A minibinder against a Planctomycetota cupin

The starting design is a 76-residue minibinder that lays one strand alongside a strand of its target, a cupin from Planctomycetota. None of the binders described here has been made or assayed, and both their structures and their outcomes are computed.

Target sequence: MPMLRTRLDPTNTDSVEMDGVKDVSMRVLLGREHGMPHFSMRHFVVEPDGHTPHHSHDYEHQVIVLAGRGEAEQAGEIQSIEPGDVLFVEAGAEHQFRNTGEAPMQFVCLVPRQRDGGGEVPGS

Starting design: LRLRVEDSAGVLDLRLSGASRAERRRVAASTVRSPLRQHPSPGRRIRLSFSADDPADPEEERAKRELQAEMAALFF

This is the structural model for those sequences.
Amino acid sequence: MPMLRTRLDPTNTDSVEMDGVKDVSMRVLLGREHGMPHFSMRHFVVEPDGHTPHHSHDYEHQVIVLAGRGEAEQAGEIQSIEPGDVLFVEAGAEHQFRNTGEAPMQFVCLVPRQRDGGGEVPGS
Amino acid sequence: LRLRVEDSAGVLDLRLSGASRAERRRVAASTVRSPLRQHPSPGRRIRLSFSADDPADPEEERAKRELQAEMAALFF
């Protein structure tokens, strides 16, 4: 079987609009619809002054910043972020990403694949 | 409780009053998942709006906030 392959492309993303979100688009690069068993990998583009929701959930994020600059907030602590930064967002922590620069901020984010509201069995 | 989903395919209004929390999540999630497929059109937009039928009812406001949080978790 040929390897499943896609390319990182910020112009190939969908804008997602809802309360608490400003100027964010995203694409699931590899996830449930691609048969991924454990993780979903997503690409985010945040326009200048844009931000993700300030929220929490019971699973973590693993993040790598690809372009632009901004801030990452977790549990009230704010850190500047730039390309090459690798971040761990703890499960249950309130968090938000904000673009404080003048260019689009891009990052790739991994999350556990959701299965009926449950997480993955530890140690698999 | 209503979820309005607007995308390139049109507008869909879902009435979710009386449904369980799990049923609301399942129906809302199934409605929004197709815009996240691997082959999007350039410039596609997905807008989600949530409204309580009775904003003065604290049970319905709680259900709205729960649904908002669950949908935000699907995307972010």

The binder's Arg44, Ile46 and Leu48, in and just before its third strand, form backbone hydrogen bonds with target Ser15 and Glu17. Salt bridges flank this pairing, from binder Arg44 to target Asp14 and from binder Arg45 and Arg47 to target Glu17. The binder's Phe50 and Ala72 rest on target Met18, and its Phe75 on target Val16. Its terminal Phe76 sits among largely nonpolar target side chains, while its first helix brings Arg33 near target Arg32.

Every mutation is in the binder, and target residues are always labelled as such. Each mutant is built on the running best, initially the starting design.

1. P40R and A72F change a loop proline that grazes target Asn12, Asp14 and Arg27, and a second-helix alanine lying against target Met18. Predicted binding is weaker, and both are dropped. Phe72 reaches beyond target Met18 to target Pro53 and His55, but Ala73 loses its contact with target His57, and Arg40 lies near target Arg27. Charge repulsion, crowding by the ring, or both may be responsible.

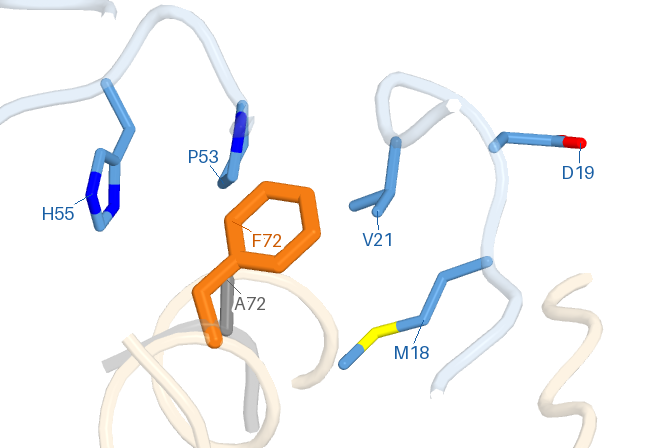
A72F with target Met18, Asp19, Val21, Pro53 and His55, showing the old side chain in gray, the new one in orange and target residues in blue. Here and below, any dashes link polar atoms that lie close in one sampled model; the text goes by what most predictions agree on, which may be fewer bonds.

2. L48R replaces a strand leucine whose backbone pairs with target Glu17. The mutant underperforms severely in silico, so leucine stays. No reliable binding arrangement emerges. Arginine could make the same backbone bond, which suggests that the difficulty lies in fitting a long, charged side chain near target Met18.

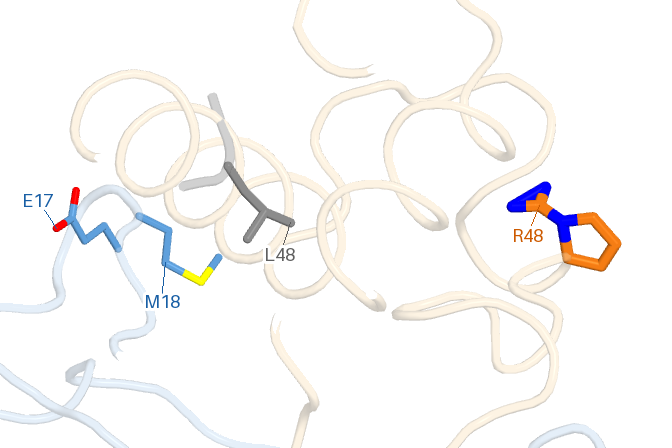
L48R superimposed on the earlier design's pose, with target Glu17 and Met18.

3. Q68L and E70D alter the second helix, where Gln68 brushes target Met18 and Asp19 and Glu70 has no lasting target contact. The modelled interface improves, and this mutant becomes the running best. Leu68 packs against target Asp19, while Asp70 remains unengaged. The added packing is a plausible cause, although the two mutations are not separated.

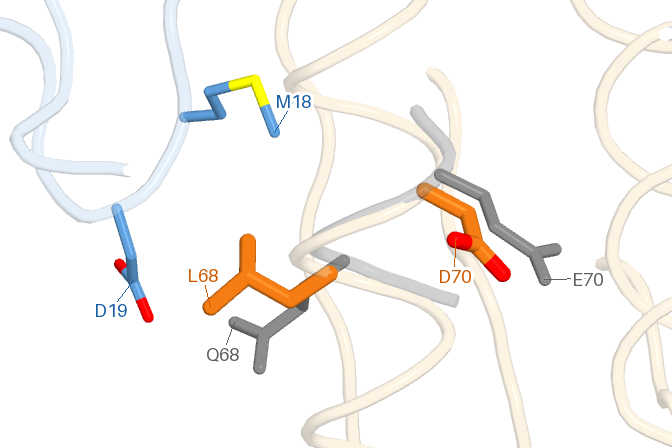
Q68L and E70D with target Met18 and Asp19.

4. R33Q and R47Y remove two arginines, the first lying against the like-charged target Arg32 and the second packed against and salt-bridged to target Glu17. Predicted binding is far weaker, and neither is kept. The mutant cannot be placed on the target with confidence. Loss of the salt bridge may outweigh any relief from repulsion, but this pair alone cannot show it.

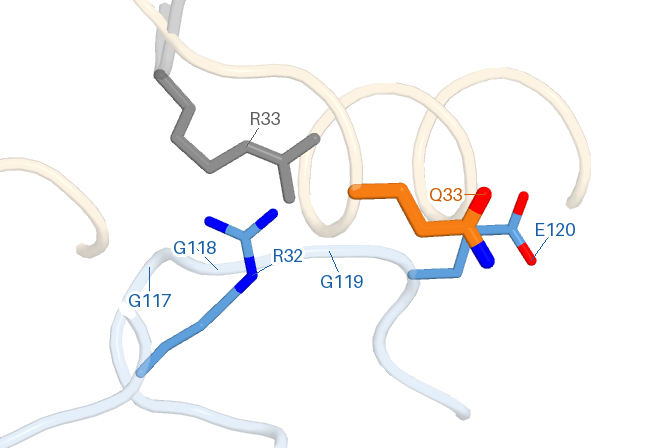
R33Q laid onto the earlier design's pose, with target Arg32, Gly117, Gly118, Gly119 and Glu120.

5. R26K and R47D change a first-helix arginine without a steady partner and the strand arginine that bridges to target Glu17. Together they are predicted to weaken binding greatly and are discarded. There is no dependable bound structure to inspect. Asp47 would set one carboxylate against another, making it a likelier culprit than the conservative Lys26.

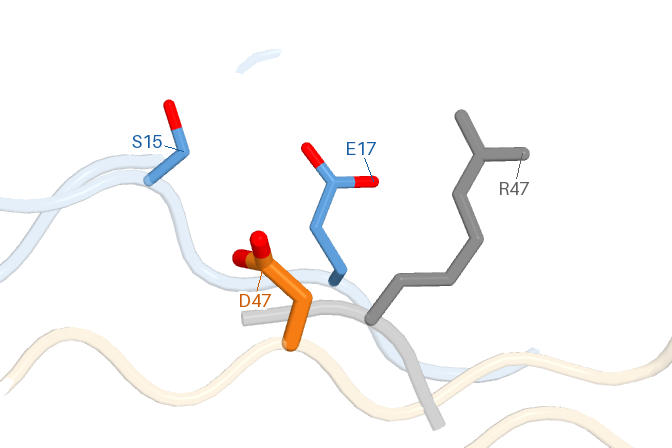
R47D with target Ser15 and Glu17.

6. L68I and L74V exchange two helical leucines, one resting on target Asp19 and the other skimming target Arg42, Arg115, Asp116 and Gly117. Predicted binding is essentially unchanged, and the running best stands. Ile68 keeps the packing and Val74 stays peripheral. Elsewhere, Arg33 trades packing on target Arg32 for a salt bridge to target Asp116, Ala72 gains target Pro53, and Ala73 loses packing on target Tyr59. These shifts may cancel.

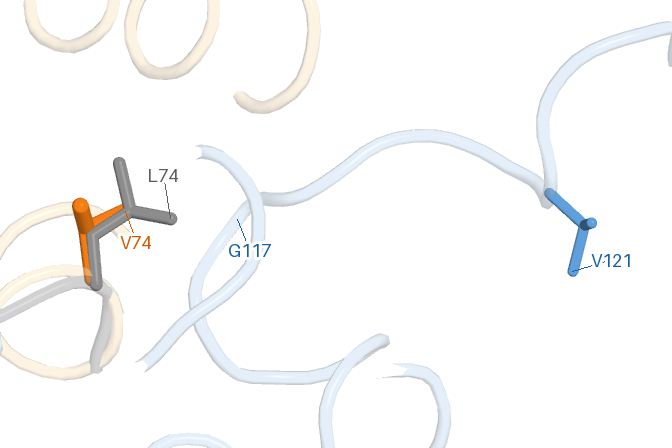
L74V with target Gly117 and Val121.

7. R47Y, now alone, replaces the arginine that lies along target Glu17 and pairs with its charge. This mutant underperforms by a wide margin in silico and is set aside. Its position on the target is uncertain. Tyrosine here is thus enough to cause a large loss without R33Q. Together with the aspartate mutant, this suggests that position 47 needs a positive charge opposite target Glu17.

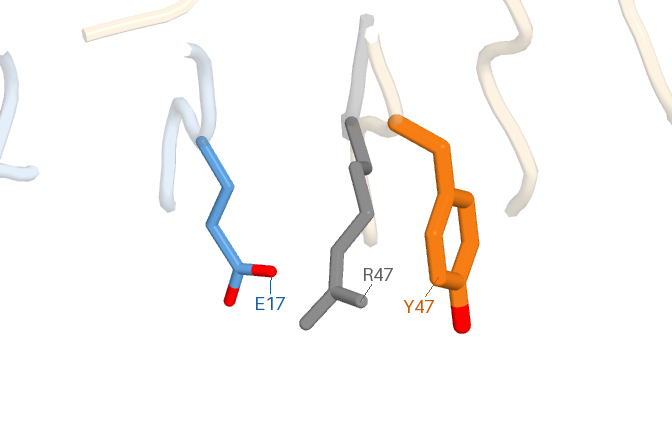
R47Y superimposed on the earlier design's pose, with target Glu17.

8. R37V and F75Y replace an arginine in glancing contact with target Glu33 and a phenylalanine that packs against target Val16 and hydrogen-bonds through its backbone to target Arg42. The modelled interface deteriorates, so neither is retained. Val37 has no steady partner, and Tyr75 keeps the packing but lacks the hydrogen bond. Leu68 gains target Met18, while Arg33 leaves target Arg32 and Arg45 leaves target Ser15. The added hydroxyl may fit poorly, or valine may unsettle the first helix.

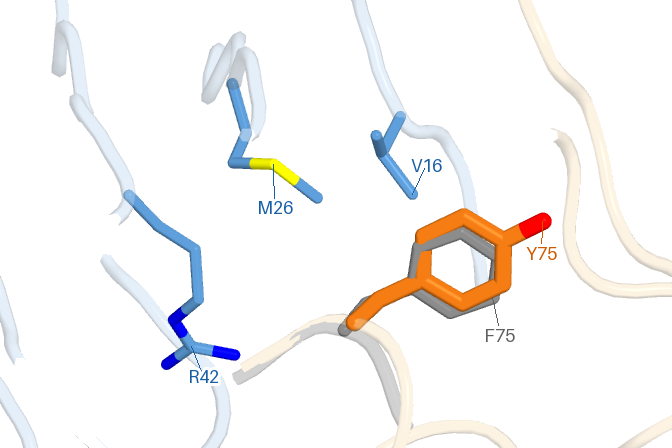
F75Y with target Val16, Met26 and Arg42.

9. A29V enlarges a first-helix alanine that makes no persistent target contact. The mutation is predicted to strengthen binding and joins the running best. Val29 makes no persistent contact either, so the contacts do not explain the gain. An effect on the binder's own packing is possible.

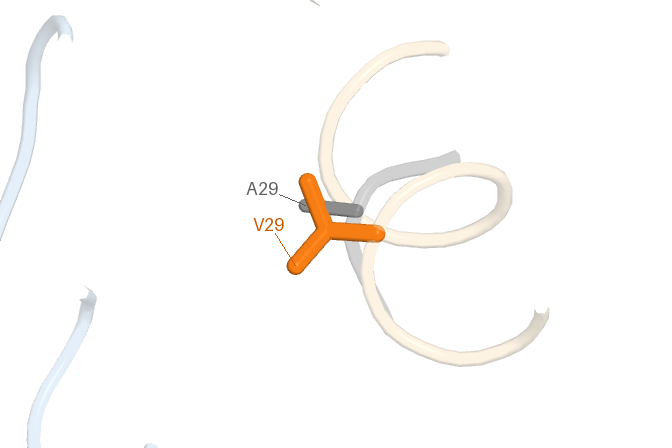
A29V, with no target residue near enough to draw.

10. S41R places a long, positive side chain at a loop position with no steady hold on the target. The mutant performs about equally in silico and is not carried forward. Arg41 finds no partner, which suggests that extra positive charge does little unless it meets a complementary group.

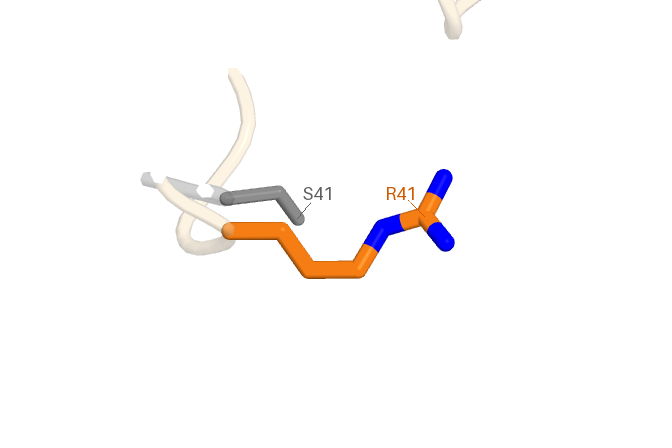
S41R, with no target residue within drawing range.

11. R33D reverses the charge beside target Arg32, and L68Q returns the leucine on target Asp19 to glutamine. Predicted binding is weaker, and the running best is kept. Asp33 forms a salt bridge with target Arg32, but Gln68 only brushes target Met18 and Asp19. Val29 gains packing on target Gly117 and Arg44 a backbone hydrogen bond to target Asp14, while Arg25 approaches the like-charged target Arg115. Lost leucine packing would agree with mutant 3, though the new repulsion could also contribute. An added salt bridge does not guarantee a net gain.

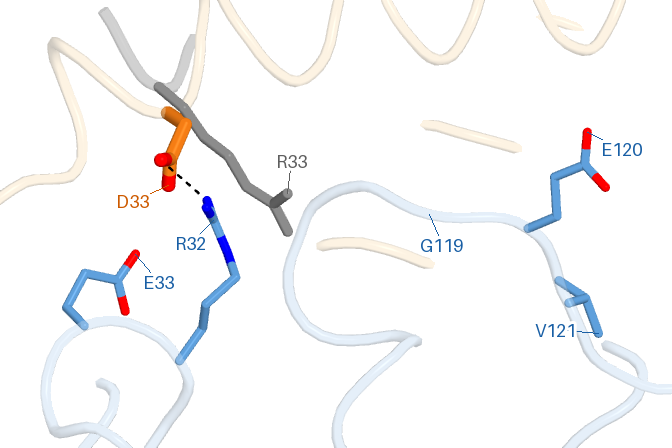
R33D with target Arg32, Glu33, Gly119, Glu120 and Val121.

12. L48I substitutes an isomer for the leucine that pairs with the backbone of target Glu17 and now also rests on target Met18. The mutation is predicted to weaken binding and is dropped. Ile48 preserves both interactions, but Ala72 loses its contact with target Met18. Branching closer to the backbone may disturb the fit around that methionine. With L48R, this points to a need for both nonpolar character and a particular shape.

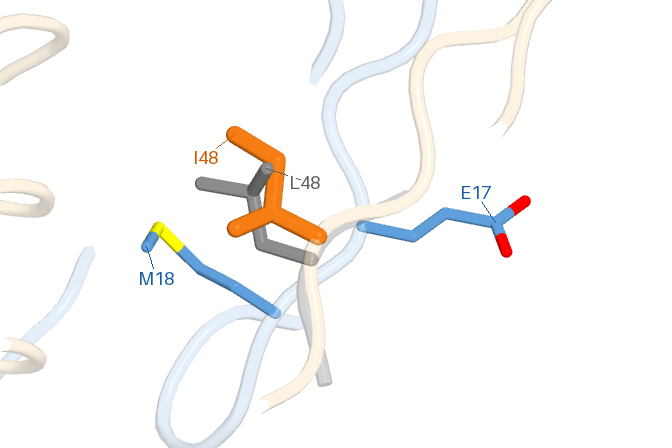
L48I with target Glu17 and Met18.

13. P35L and K64R change a proline in the first helix and a lysine in the second, neither in steady contact with the target. The mutant outperforms the running best in silico and takes its place. Arg64 forms a salt bridge with target Asp19, while Leu35 stays unengaged. Arg37 gains a bridge to target Glu33, and Arg44 and Ile46 add contacts with target Asp14, although Arg45 loses packing on target Ser15 and Leu48 on target Met18. Arginine's longer reach and a more regular helix without proline could each contribute.

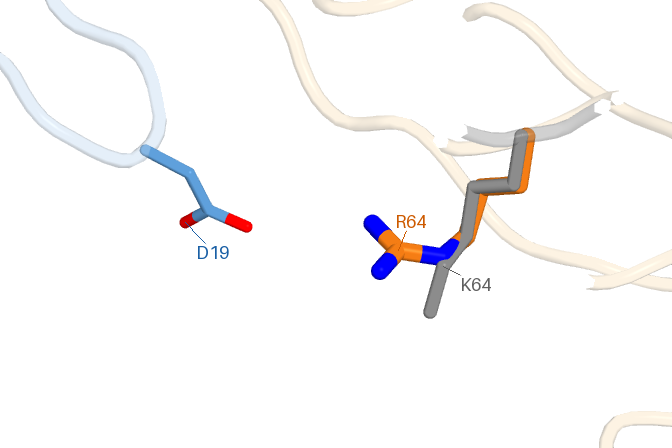
K64R with target Asp19.

14. S51R changes a third-strand serine that has no lasting target contact. Predicted binding stays about level, and serine is retained. Arg51 also lacks a partner. As at position 41, the added charge appears to lie too far from the target's acidic groups to matter.

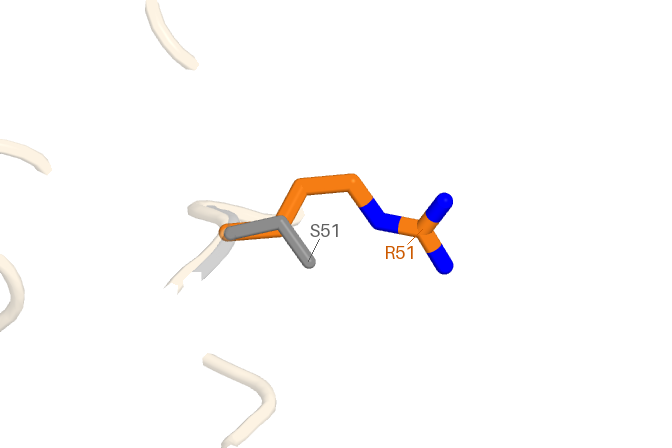
S51R, with no target residue close enough to show.

15. M71L replaces a second-helix methionine that lightly touches target Met18. The modelled interface deteriorates, and methionine stays. Leu71 makes the same marginal contact, leaving the loss unexplained. The flexible, unbranched methionine may simply fit better within the binder.

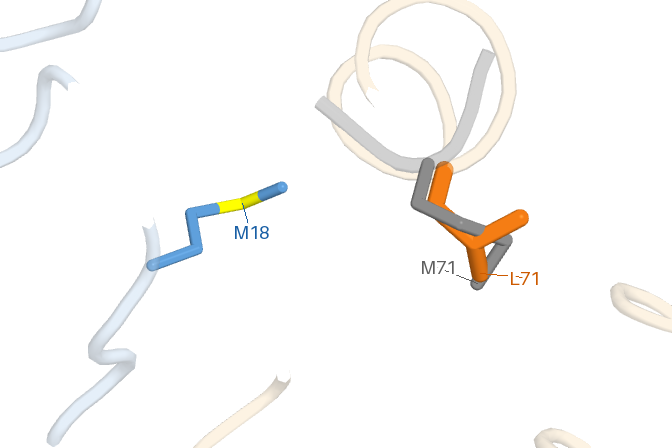
M71L with target Met18.

16. F76K replaces the terminal ring that nestles among target Val16, Met18, Val21, Val24, Phe44, Thr52 and Pro53, in a residue whose backbone hydrogen-bonds to target Arg42 and His61. Predicted binding is far weaker, and the mutation is rejected. No trustworthy bound arrangement is found. Lysine probably cannot fill the pocket as the ring does, and would carry a charge into nonpolar surroundings near target Arg42.

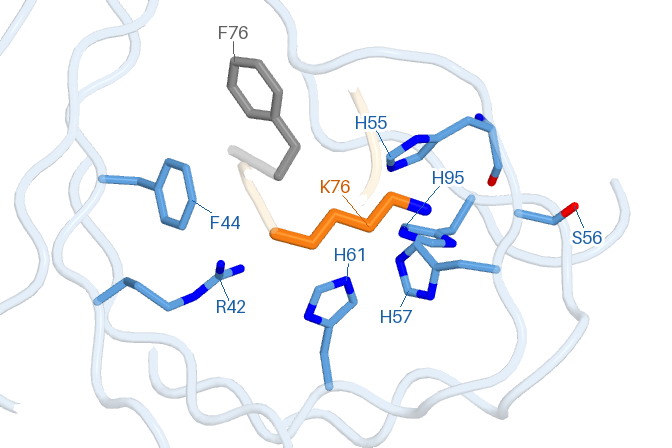
F76K laid onto the earlier design's pose, with target Arg42, Phe44, His55, Ser56, His57, His61 and His95.

The best design overall is mutant 13, which carries A29V, P35L, K64R, Q68L and E70D. It far outperforms the starting design in silico, and its interface is predicted with confidence.

Final design: LRLRVEDSAGVLDLRLSGASRAERRRVAVSTVRSLLRQHPSPGRRIRLSFSADDPADPEEERARRELLADMAALFF

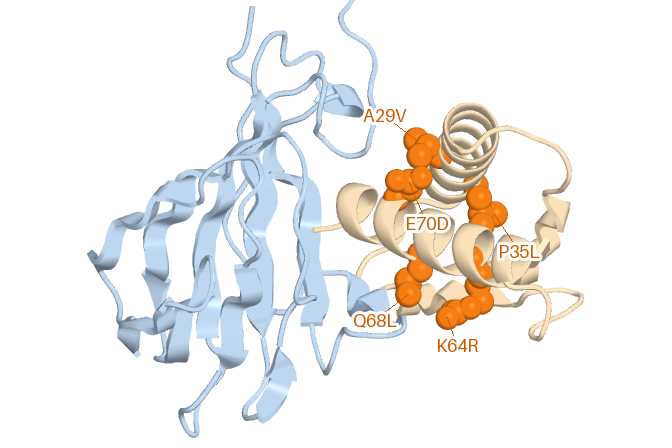
The whole final complex, with the target in pale blue, the binder in pale orange and side chains that differ from the start as orange spheres.

For this target, the predictions favor a binder that combines strand pairing, well-placed positive charges and a nonpolar anchor. Binder positions 44, 46 and 48 supply the backbone bonds to target Ser15 and Glu17. Arginines at 44, 45 and 47 meet target Asp14 and Glu17, with the direct evidence strongest for Arg47. Phe76 fills the nonpolar pocket, supported by Phe75 on target Val16 and by Phe50 and Ala72 on target Met18. Nearby, leucine is preferred at 48 and methionine at 71.

At the margin, the favored designs set Leu68 and Arg64 against target Asp19, although neither is assessed alone and isoleucine appears tolerable at 68. Val29 helps without a steady contact. The predictions argue against replacing Arg47 with an aromatic or acidic residue, putting a positive charge at 48 or 76, and reshaping the side chains around target Met18. Arginines added where they find no acidic partner bring no predicted benefit.